The target is the endoribonuclease YbeY, from the Terrabacteria group.

Target sequence: MEILINNNQDVLVDDELLLKVARTALAYEHVEDDVELSIALVDEDEIRGLNAHYRGKDSVTDVLSFETEEEEPGTSEYPHLLGDVVICPSAAARQAEEYGQTFEQEMALLLTHGILHLLGYDHQDDTEAKIMEGHEKEILADEK

Starting minibinder: MSRDERAQALIEELLRKHGGDKAATAREAMERAKRMSRDDRRALEREIRKRLEPEFLMYLAEQ

Modelled complex:
């Protein structure tokens, strides 16, 4: 499995944390090793611009997920791309302070949340939200 | 030349064509990708994500 991190902002983020969280989430969800995941770290102006056009199901404004239309069977030399998870670390830092969490804990939660959306989890109703939250909780407990 | 090297060369050509305008480069690269083989398109998209990701994501959001 291949995890790409593209940093377009100035808040310090530990790439090893992001890699560990992503690998833990994908392993917990039994995702095959022949996949690719893209993580984009963006500033507030960028995520605000994306939100103005974004039509995804995720209502959290400091993380966005862009799914791929990947359901075509066939042979390829490249791994299957799950999609893109976009996180705004400066927004995460403010939310961490507000909730009494560390920056690292908030980043791990946002990344886990975005990955679960790429895997088809949803939180449009209470039942779906509880299922998704349960998976998030287990994944975050396992990364240690 | 490998696929990755061809993708890199194309992005550099398009940057020169558009005077460094990353948004215009990303838009044209994605339009050219539609006429490529699956593997050539994947290589180009990887290079776009490496160099032009904000502009690429905006292109996707606008579709």
């Amino acid at each position: 499995m291949e995890i790409l991190i593209n940093n377009n902002q100035d808040v310090l983020v530990d790439d090893e944390l992001l890699l560990k969280v992503a690998r833990t989430a994908l392993a917990y969800e039994h995702v095959e090793d022949d996949v690719e995941l893209s993580i984009a770290l963006v500033d507030e102006d960028e995520i605000r611009g994306l939100n103005a056009h974004y039509r995804g199901k995720d209502s959290v404004t400091d993380v966005l997920s862009f799914e791929t239309e990947e359901e075509e069977p066939g042979t390829s030399e490249y791994p299957h791309l799950l999609g893109d998870v976009v996180i705004c670390p400066s927004a995460a830092a403010r939310q961490a302070e507000e909730y009494g969490q560390t920056f690292e804990q908030e980043m791990a939660l946002l990344l886990t949340h975005g990955i679960l959306h790429l895997l088809g989890y949803d939180h449009q109703d209470d039942t779906e939200a509880k299922i998704m939250e349960g998976h998030e909780k287990e994944i975050l407990a396992d990364e240690k | 030349m490998s696929r990755d090297e061809r993708a890199q060369a194309l992005i550099e050509e398009l940057l020169r064509k558009h005077g460094g305008d990353k948004a215009a480069t990303a838009r044209e690269a994605m339009e050219r990708a539609k006429r490529m083989s699956r593997d050539d398109r994947r290589a180009l998209e990887r290079e776009i994500r490496k160099r032009l990701e904000p502009e690429f994501l905006m292109y996707l959001a606008e579709q």

Every structure and effect on binding described here is a model's best guess, computed rather than measured.

## Step 1: Asp4 to Glu

Changing the binder's Asp4 to Glu was predicted to strengthen binding, and this variant became the working design. Position 4, in helix 1, only grazed the target's Tyr78 with either side chain. Glutamate kept the negative charge and added a little reach, but the contacts did not explain the gain.

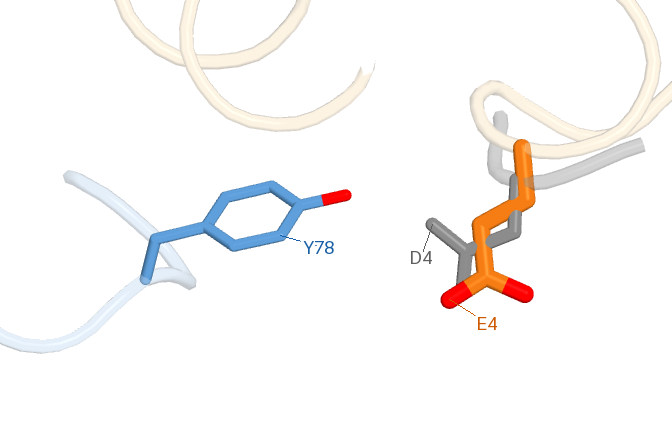
Asp4 to Glu beside the target's Tyr78, with the old side chain in gray, the new one in orange and the target in blue. Here and below, any dashes link polar atoms that lie close in one sampled model; the text follows the consensus of the predictions, so the two can differ.

## Step 2: Leu52 to Glu

With Leu52 changed to Glu, the binder was expected to bind far more weakly than the working design, so leucine stayed. This loop residue had made no lasting contact with the target, yet the variant could not be placed reliably. Leucine may help hold helices 3 and 4 in position, a job poorly suited to a charged side chain.

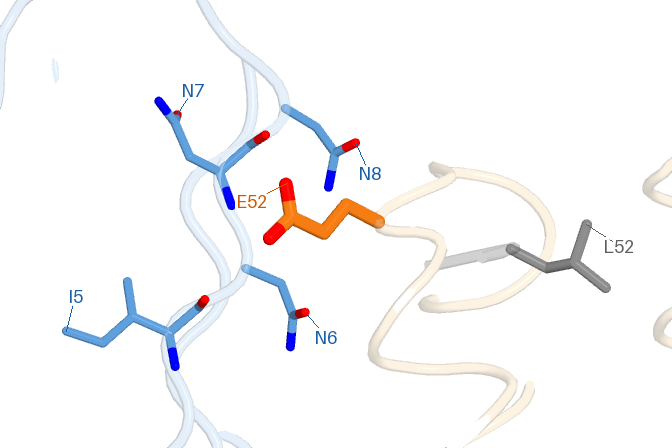
Leu52 to Glu, overlaid on the earlier pose, near the target's Ile5, Asn6, Asn7 and Asn8.

## Step 3: Glu53 to Ala

In this binder, Glu53 to Ala left predicted binding about the same and was not kept. The glutamate, in helix 4, had rested against the target's Asn6 and Ala40 and hydrogen-bonded to Asn8, but it also sat near the like-charged Glu46. Alanine retained only the Asn6 contact.

The binder's Arg49 and Lys50 gained contacts, while its Leu57 and Leu60 lost some. Gains and losses may have roughly cancelled.

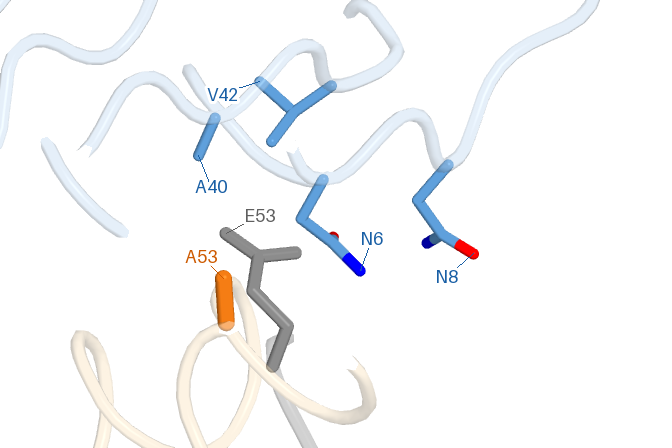
Glu53 to Ala among the target's Asn6, Asn8, Ala40 and Val42.

## Step 4: Asp39 to Phe and Leu60 to Phe

The computed effect of pairing Asp39 to Phe with Leu60 to Phe was a large drop in binding, and both were discarded. Asp39, in helix 3, had hydrogen-bonded to the target's Ser76 and the backbone of Glu77. Leu60, in helix 4, had leaned on the target's Phe66.

The variant had no trustworthy pose. A phenyl ring cannot replace aspartate's hydrogen bonds, and extra bulk could crowd either site, but neither change was tested alone.

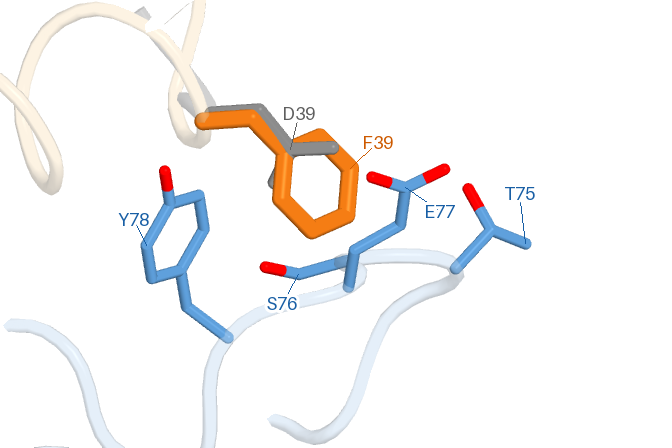
Asp39 to Phe, overlaid on the earlier pose, beside target residues Thr75 through Tyr78.

## Step 5: Glu62 to Gln

The modelled affinity of the Glu62 to Gln variant was on par with the working design, which kept its glutamate. Both side chains lay against the target's His53 from the end of helix 4. Since they are similar in size, this contact probably does not need a charge.

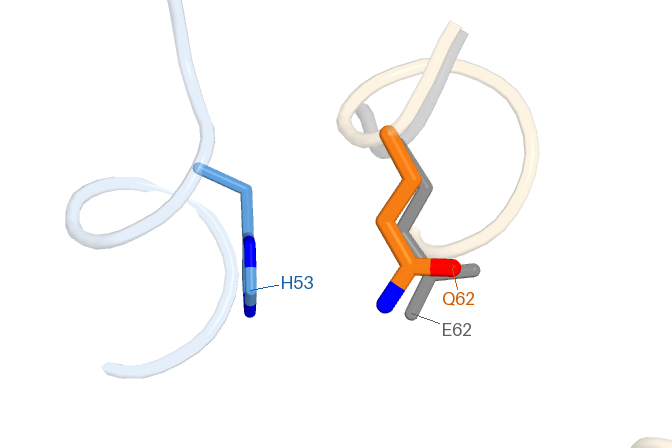
Glu62 to Gln next to the target's His53.

## Step 6: Arg42 to Phe

Assessed against the target, the Arg42 to Phe variant was predicted to bind much less strongly and was dropped. From helix 3, Arg42 had formed a salt bridge with the target's Glu36, pressed against Tyr78 and hydrogen-bonded to the backbone of Pro79. Phenylalanine can pack but offers neither polar interaction, which may be why no convincing complex emerged.

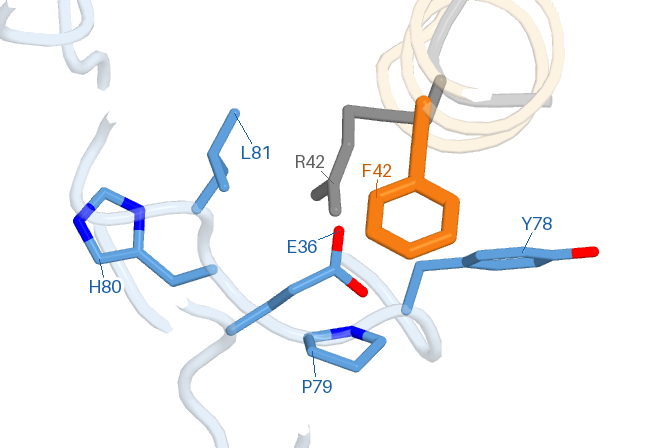
Arg42 to Phe with the target's Glu36, Tyr78, Pro79, His80 and Leu81.

## Step 7: Ala43 to Leu

In the calculations, Ala43 to Leu weakened binding, so alanine remained. Either residue at this helix 3 position touched the target's Tyr78, but with leucine present, the binder's Arg46 lost its own contact with that ring. A small side chain here seems to leave room for its neighbor one turn along the helix.

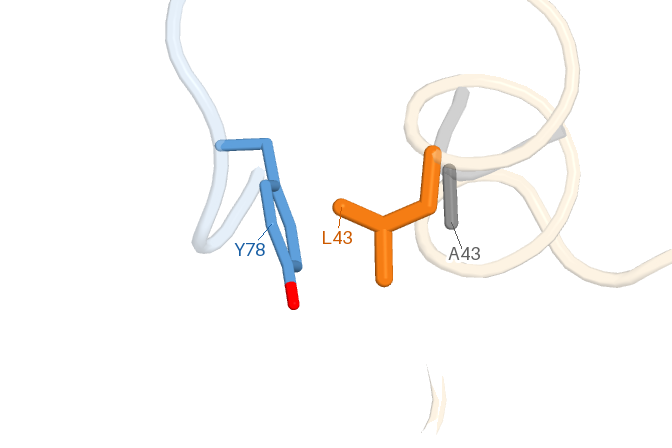
Ala43 to Leu beside the target's Tyr78.

## Step 8: Glu53 to Gly

Carrying Glu53 to Gly, the design was predicted to be a weaker binder, and the change was set aside. Glycine gave up the hydrogen bond to the target's Asn8 and hardly reached Asn6. The binder's Pro54 and Leu57 lost some packing, although its Arg46 and Arg49 gained some.

Alanine had removed the same charge at no net cost. The difference may lie in glycine's lack of a methyl group for packing and its tendency to loosen helices.

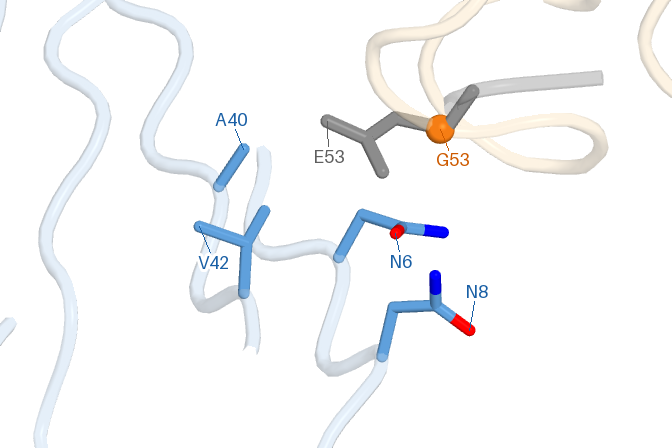
Glu53 to Gly among the target's Asn6, Asn8, Ala40 and Val42.

## Step 9: Asp39 to Asn and Glu62 to Tyr

Together, Asp39 to Asn and Glu62 to Tyr sharply reduced predicted binding, and neither was retained. Asp39 had gripped the target's loop from Ser76 to Tyr78, while Glu62 had met the target's His53. Where the variant sat was uncertain.

Asparagine swaps one of aspartate's hydrogen-bond acceptors for a donor, and tyrosine is much bulkier than the glutamine tolerated earlier. Both variants that replaced Asp39 fared badly, but each carried a second change that could have been responsible.

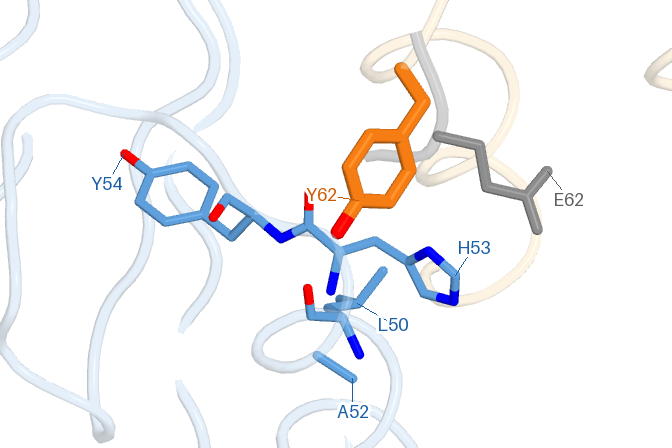
Glu62 to Tyr, overlaid on the earlier pose, near the target's Leu50, Ala52, His53 and Tyr54.

## Step 10: Arg38 to Lys and Ile48 to Leu

For Arg38 to Lys combined with Ile48 to Leu, the prediction was an increase in binding, and both helix 3 changes joined the working design. Arg38 had formed a salt bridge with the target's Glu70, whereas lysine paired with the neighboring Glu71. A positive charge plausibly suits this acidic stretch.

Position 48 had no consistent target contact before or after, so any effect was probably through the binder's own packing. The binder's Pro54 also lost touch with the target's Asn8. The gain could not be assigned to either change alone.

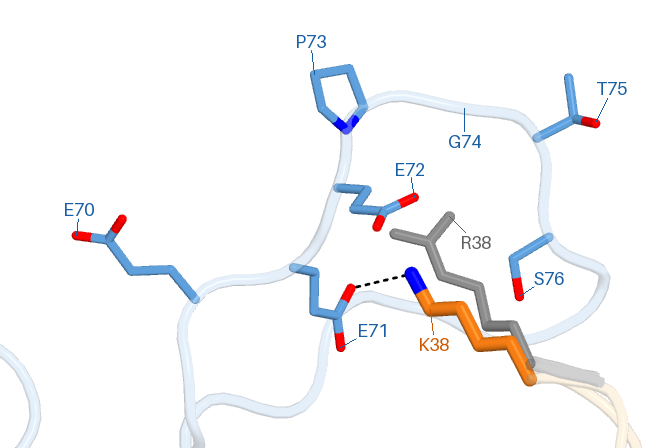
Arg38 to Lys alongside target residues Glu70 through Ser76.

## Step 11: Arg46 to Gln

Computed affinity declined with Arg46 to Gln, so arginine was retained. This helix 3 residue had bridged to both Glu2 and Glu36 of the target while lying against Tyr78. Shorter and neutral, glutamine merely brushed the latter two. The binder's Lys38 lost its salt bridge as well, and the missing charge pairs likely account for the decline.

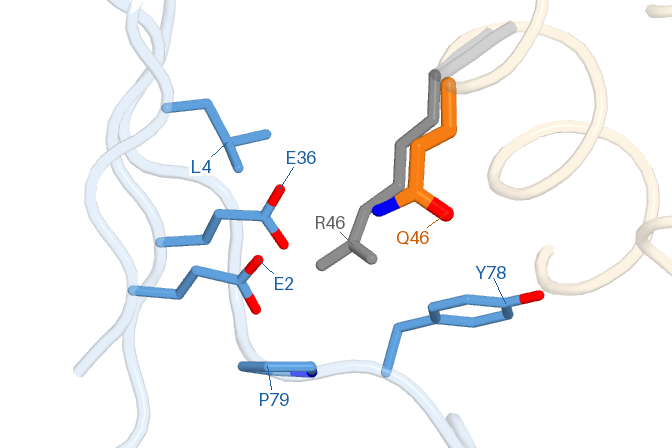
Arg46 to Gln with the target's Glu2, Leu4, Glu36, Tyr78 and Pro79.

## Step 12: Arg49 to Gln

The Arg49 to Gln variant was modelled as binding far less strongly than the working design and went no further. Arg49, in helix 3, had made a salt bridge to Asp84 on one of the target's strands. With glutamine there, the binder found no dependable position, suggesting that this charge pair is an important anchor.

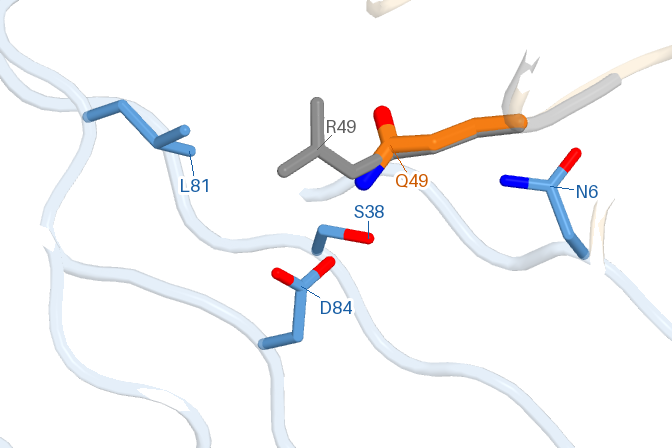
Arg49 to Gln, overlaid on the earlier pose, near the target's Asn6, Ser38, Leu81 and Asp84.

## Step 13: Glu53 to Ala again

Tried on the design that now held Lys38 and Leu48, Glu53 to Ala was predicted to strengthen binding and was carried forward. Glutamate had hydrogen-bonded to the target's Asn8 while sitting close to its negative Glu46. Alanine shed both interactions and settled against the target's Asn6.

The binder's Arg46 gained packing against the target's Glu36, as did Arg49 against the target's Leu81 and Asp84, while the binder's Lys38, Asp39 and Leu57 each lost some. Less repulsion and snugger arginines may explain the benefit. Unlike in step 3, glutamate was no longer packed against the target's Asn6 and Ala40, so there was perhaps less to lose by replacing it.

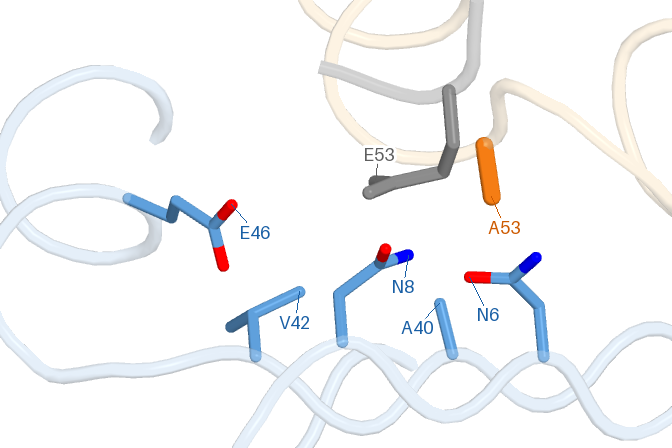
Glu53 to Ala with the target's Asn6, Asn8, Ala40, Val42 and Glu46.

## Step 14: Glu4 to Lys

With Glu4 changed to Lys, the binder was expected to bind more weakly, and glutamate stayed. Both residues only skimmed the target's Tyr78, and the binder's Asp39 even regained packing against the target's Ser76. The contacts therefore offered no clear reason, although reversing the charge might have disturbed interactions within the binder.

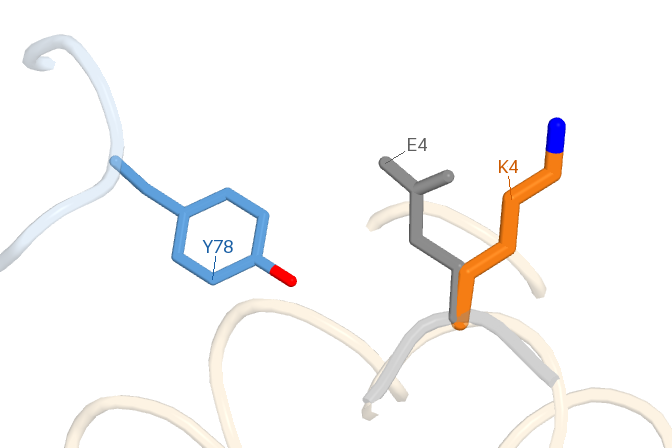
Glu4 to Lys beside the target's Tyr78.

## Step 15: Arg3 to Tyr

In this binder, Arg3 to Tyr reduced modelled binding and was not adopted. From helix 1, arginine had formed a salt bridge with the target's Glu77 and touched Tyr78. Tyrosine lay against both but could not pair charges, and the binder's Asp39 lost its contact with the target's Tyr78. Packing alone appeared to be a poor substitute for the salt bridge.

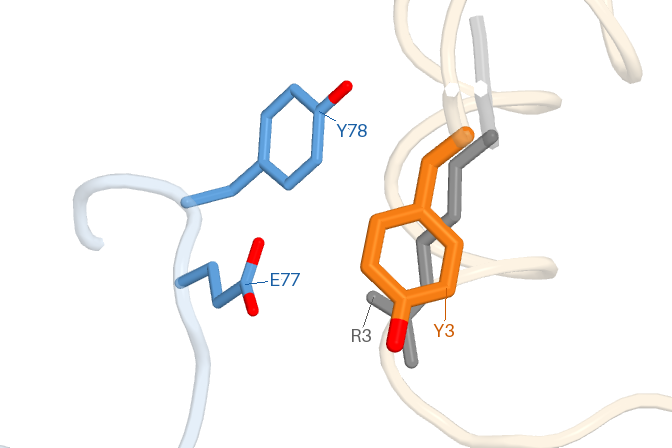
Arg3 to Tyr next to the target's Glu77 and Tyr78.

## Step 16: Lys50 to Ala and Ala61 to Phe

The predicted result of Lys50 to Ala plus Ala61 to Phe was a large decrease in binding, so the working design stood. Lys50, in helix 3, had made a backbone hydrogen bond with the target's Asn6, which alanine scarcely touched. In helix 4, phenylalanine kept Ala61's contacts with the target's His53 and Tyr54 and added Phe66.

The lost hydrogen bond, crowding by the ring or both could have outweighed that new contact, but the pairing left the cause open.

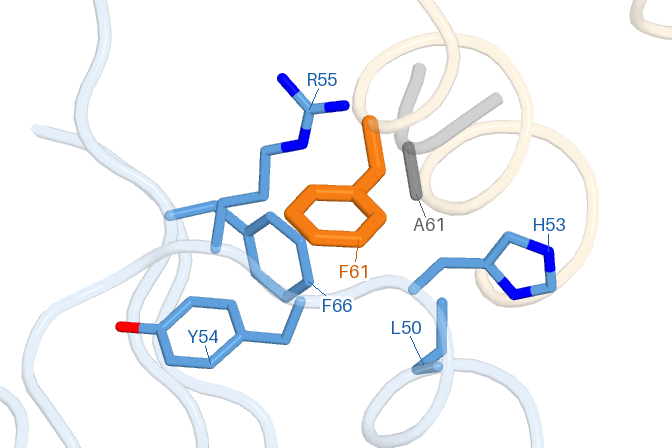
Ala61 to Phe among the target's Leu50, His53, Tyr54, Arg55 and Phe66.

## What YbeY wants from a binder

The best design came from step 13 and combined Asp4 to Glu, Arg38 to Lys, Ile48 to Leu and Glu53 to Ala. It was predicted to bind far better than the starting design, with a confidently modelled interface.

Final sequence: MSREERAQALIEELLRKHGGDKAATAREAMERAKRMSKDDRRALERELRKRLAPEFLMYLAEQ

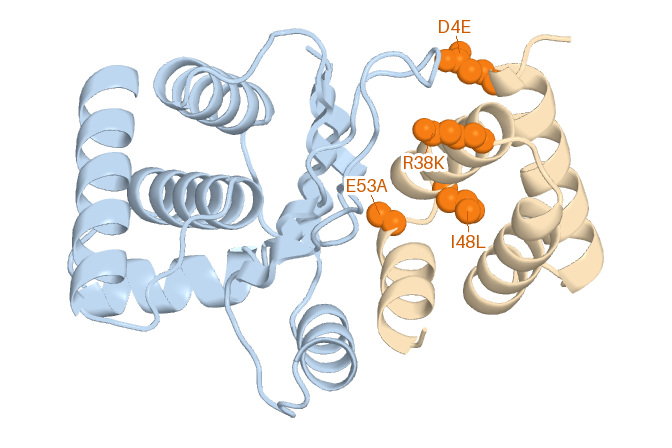
The final complex, with the target in pale blue, the binder in pale orange and the side chains that differ from the start as orange spheres.

The predictions favor long, positive side chains facing the target's acidic residues. On binder helix 3, Arg42 pairs with the target's Glu36, Arg46 with its Glu2 and Glu36, and Arg49 with its Asp84. From helix 1, Arg3 reaches the target's Glu77. Each neutral replacement tried at these positions lowered predicted binding, most severely at 42 and 49.

Around the target's Tyr78 loop, they favor a small residue at binder position 43 and, less certainly, a hydrogen-bonding aspartate at 39. Glutamate was the best residue tried at position 4, for unclear reasons, and Lys38 and Leu48 were favored as a pair.

Helix 4 supplies mostly packing: Pro54 meets the target's Asn8, Val42 and Glu46, Leu57 meets its Phe66 and Asp84, and Met58, Ala61 and Glu62 gather around its His53. At binder position 53 the predictions favor small, neutral alanine, depending on the surrounding sequence, while 62 accepts glutamate or glutamine.

The changes to avoid, going by these predictions, are removing the anchoring arginines, placing glycine at 53, adding bulk at 43 and putting an acid in place of Leu52. Aromatic residues at binder positions 39, 60, 61 and 62 also deserve caution, though each was tried only alongside another change.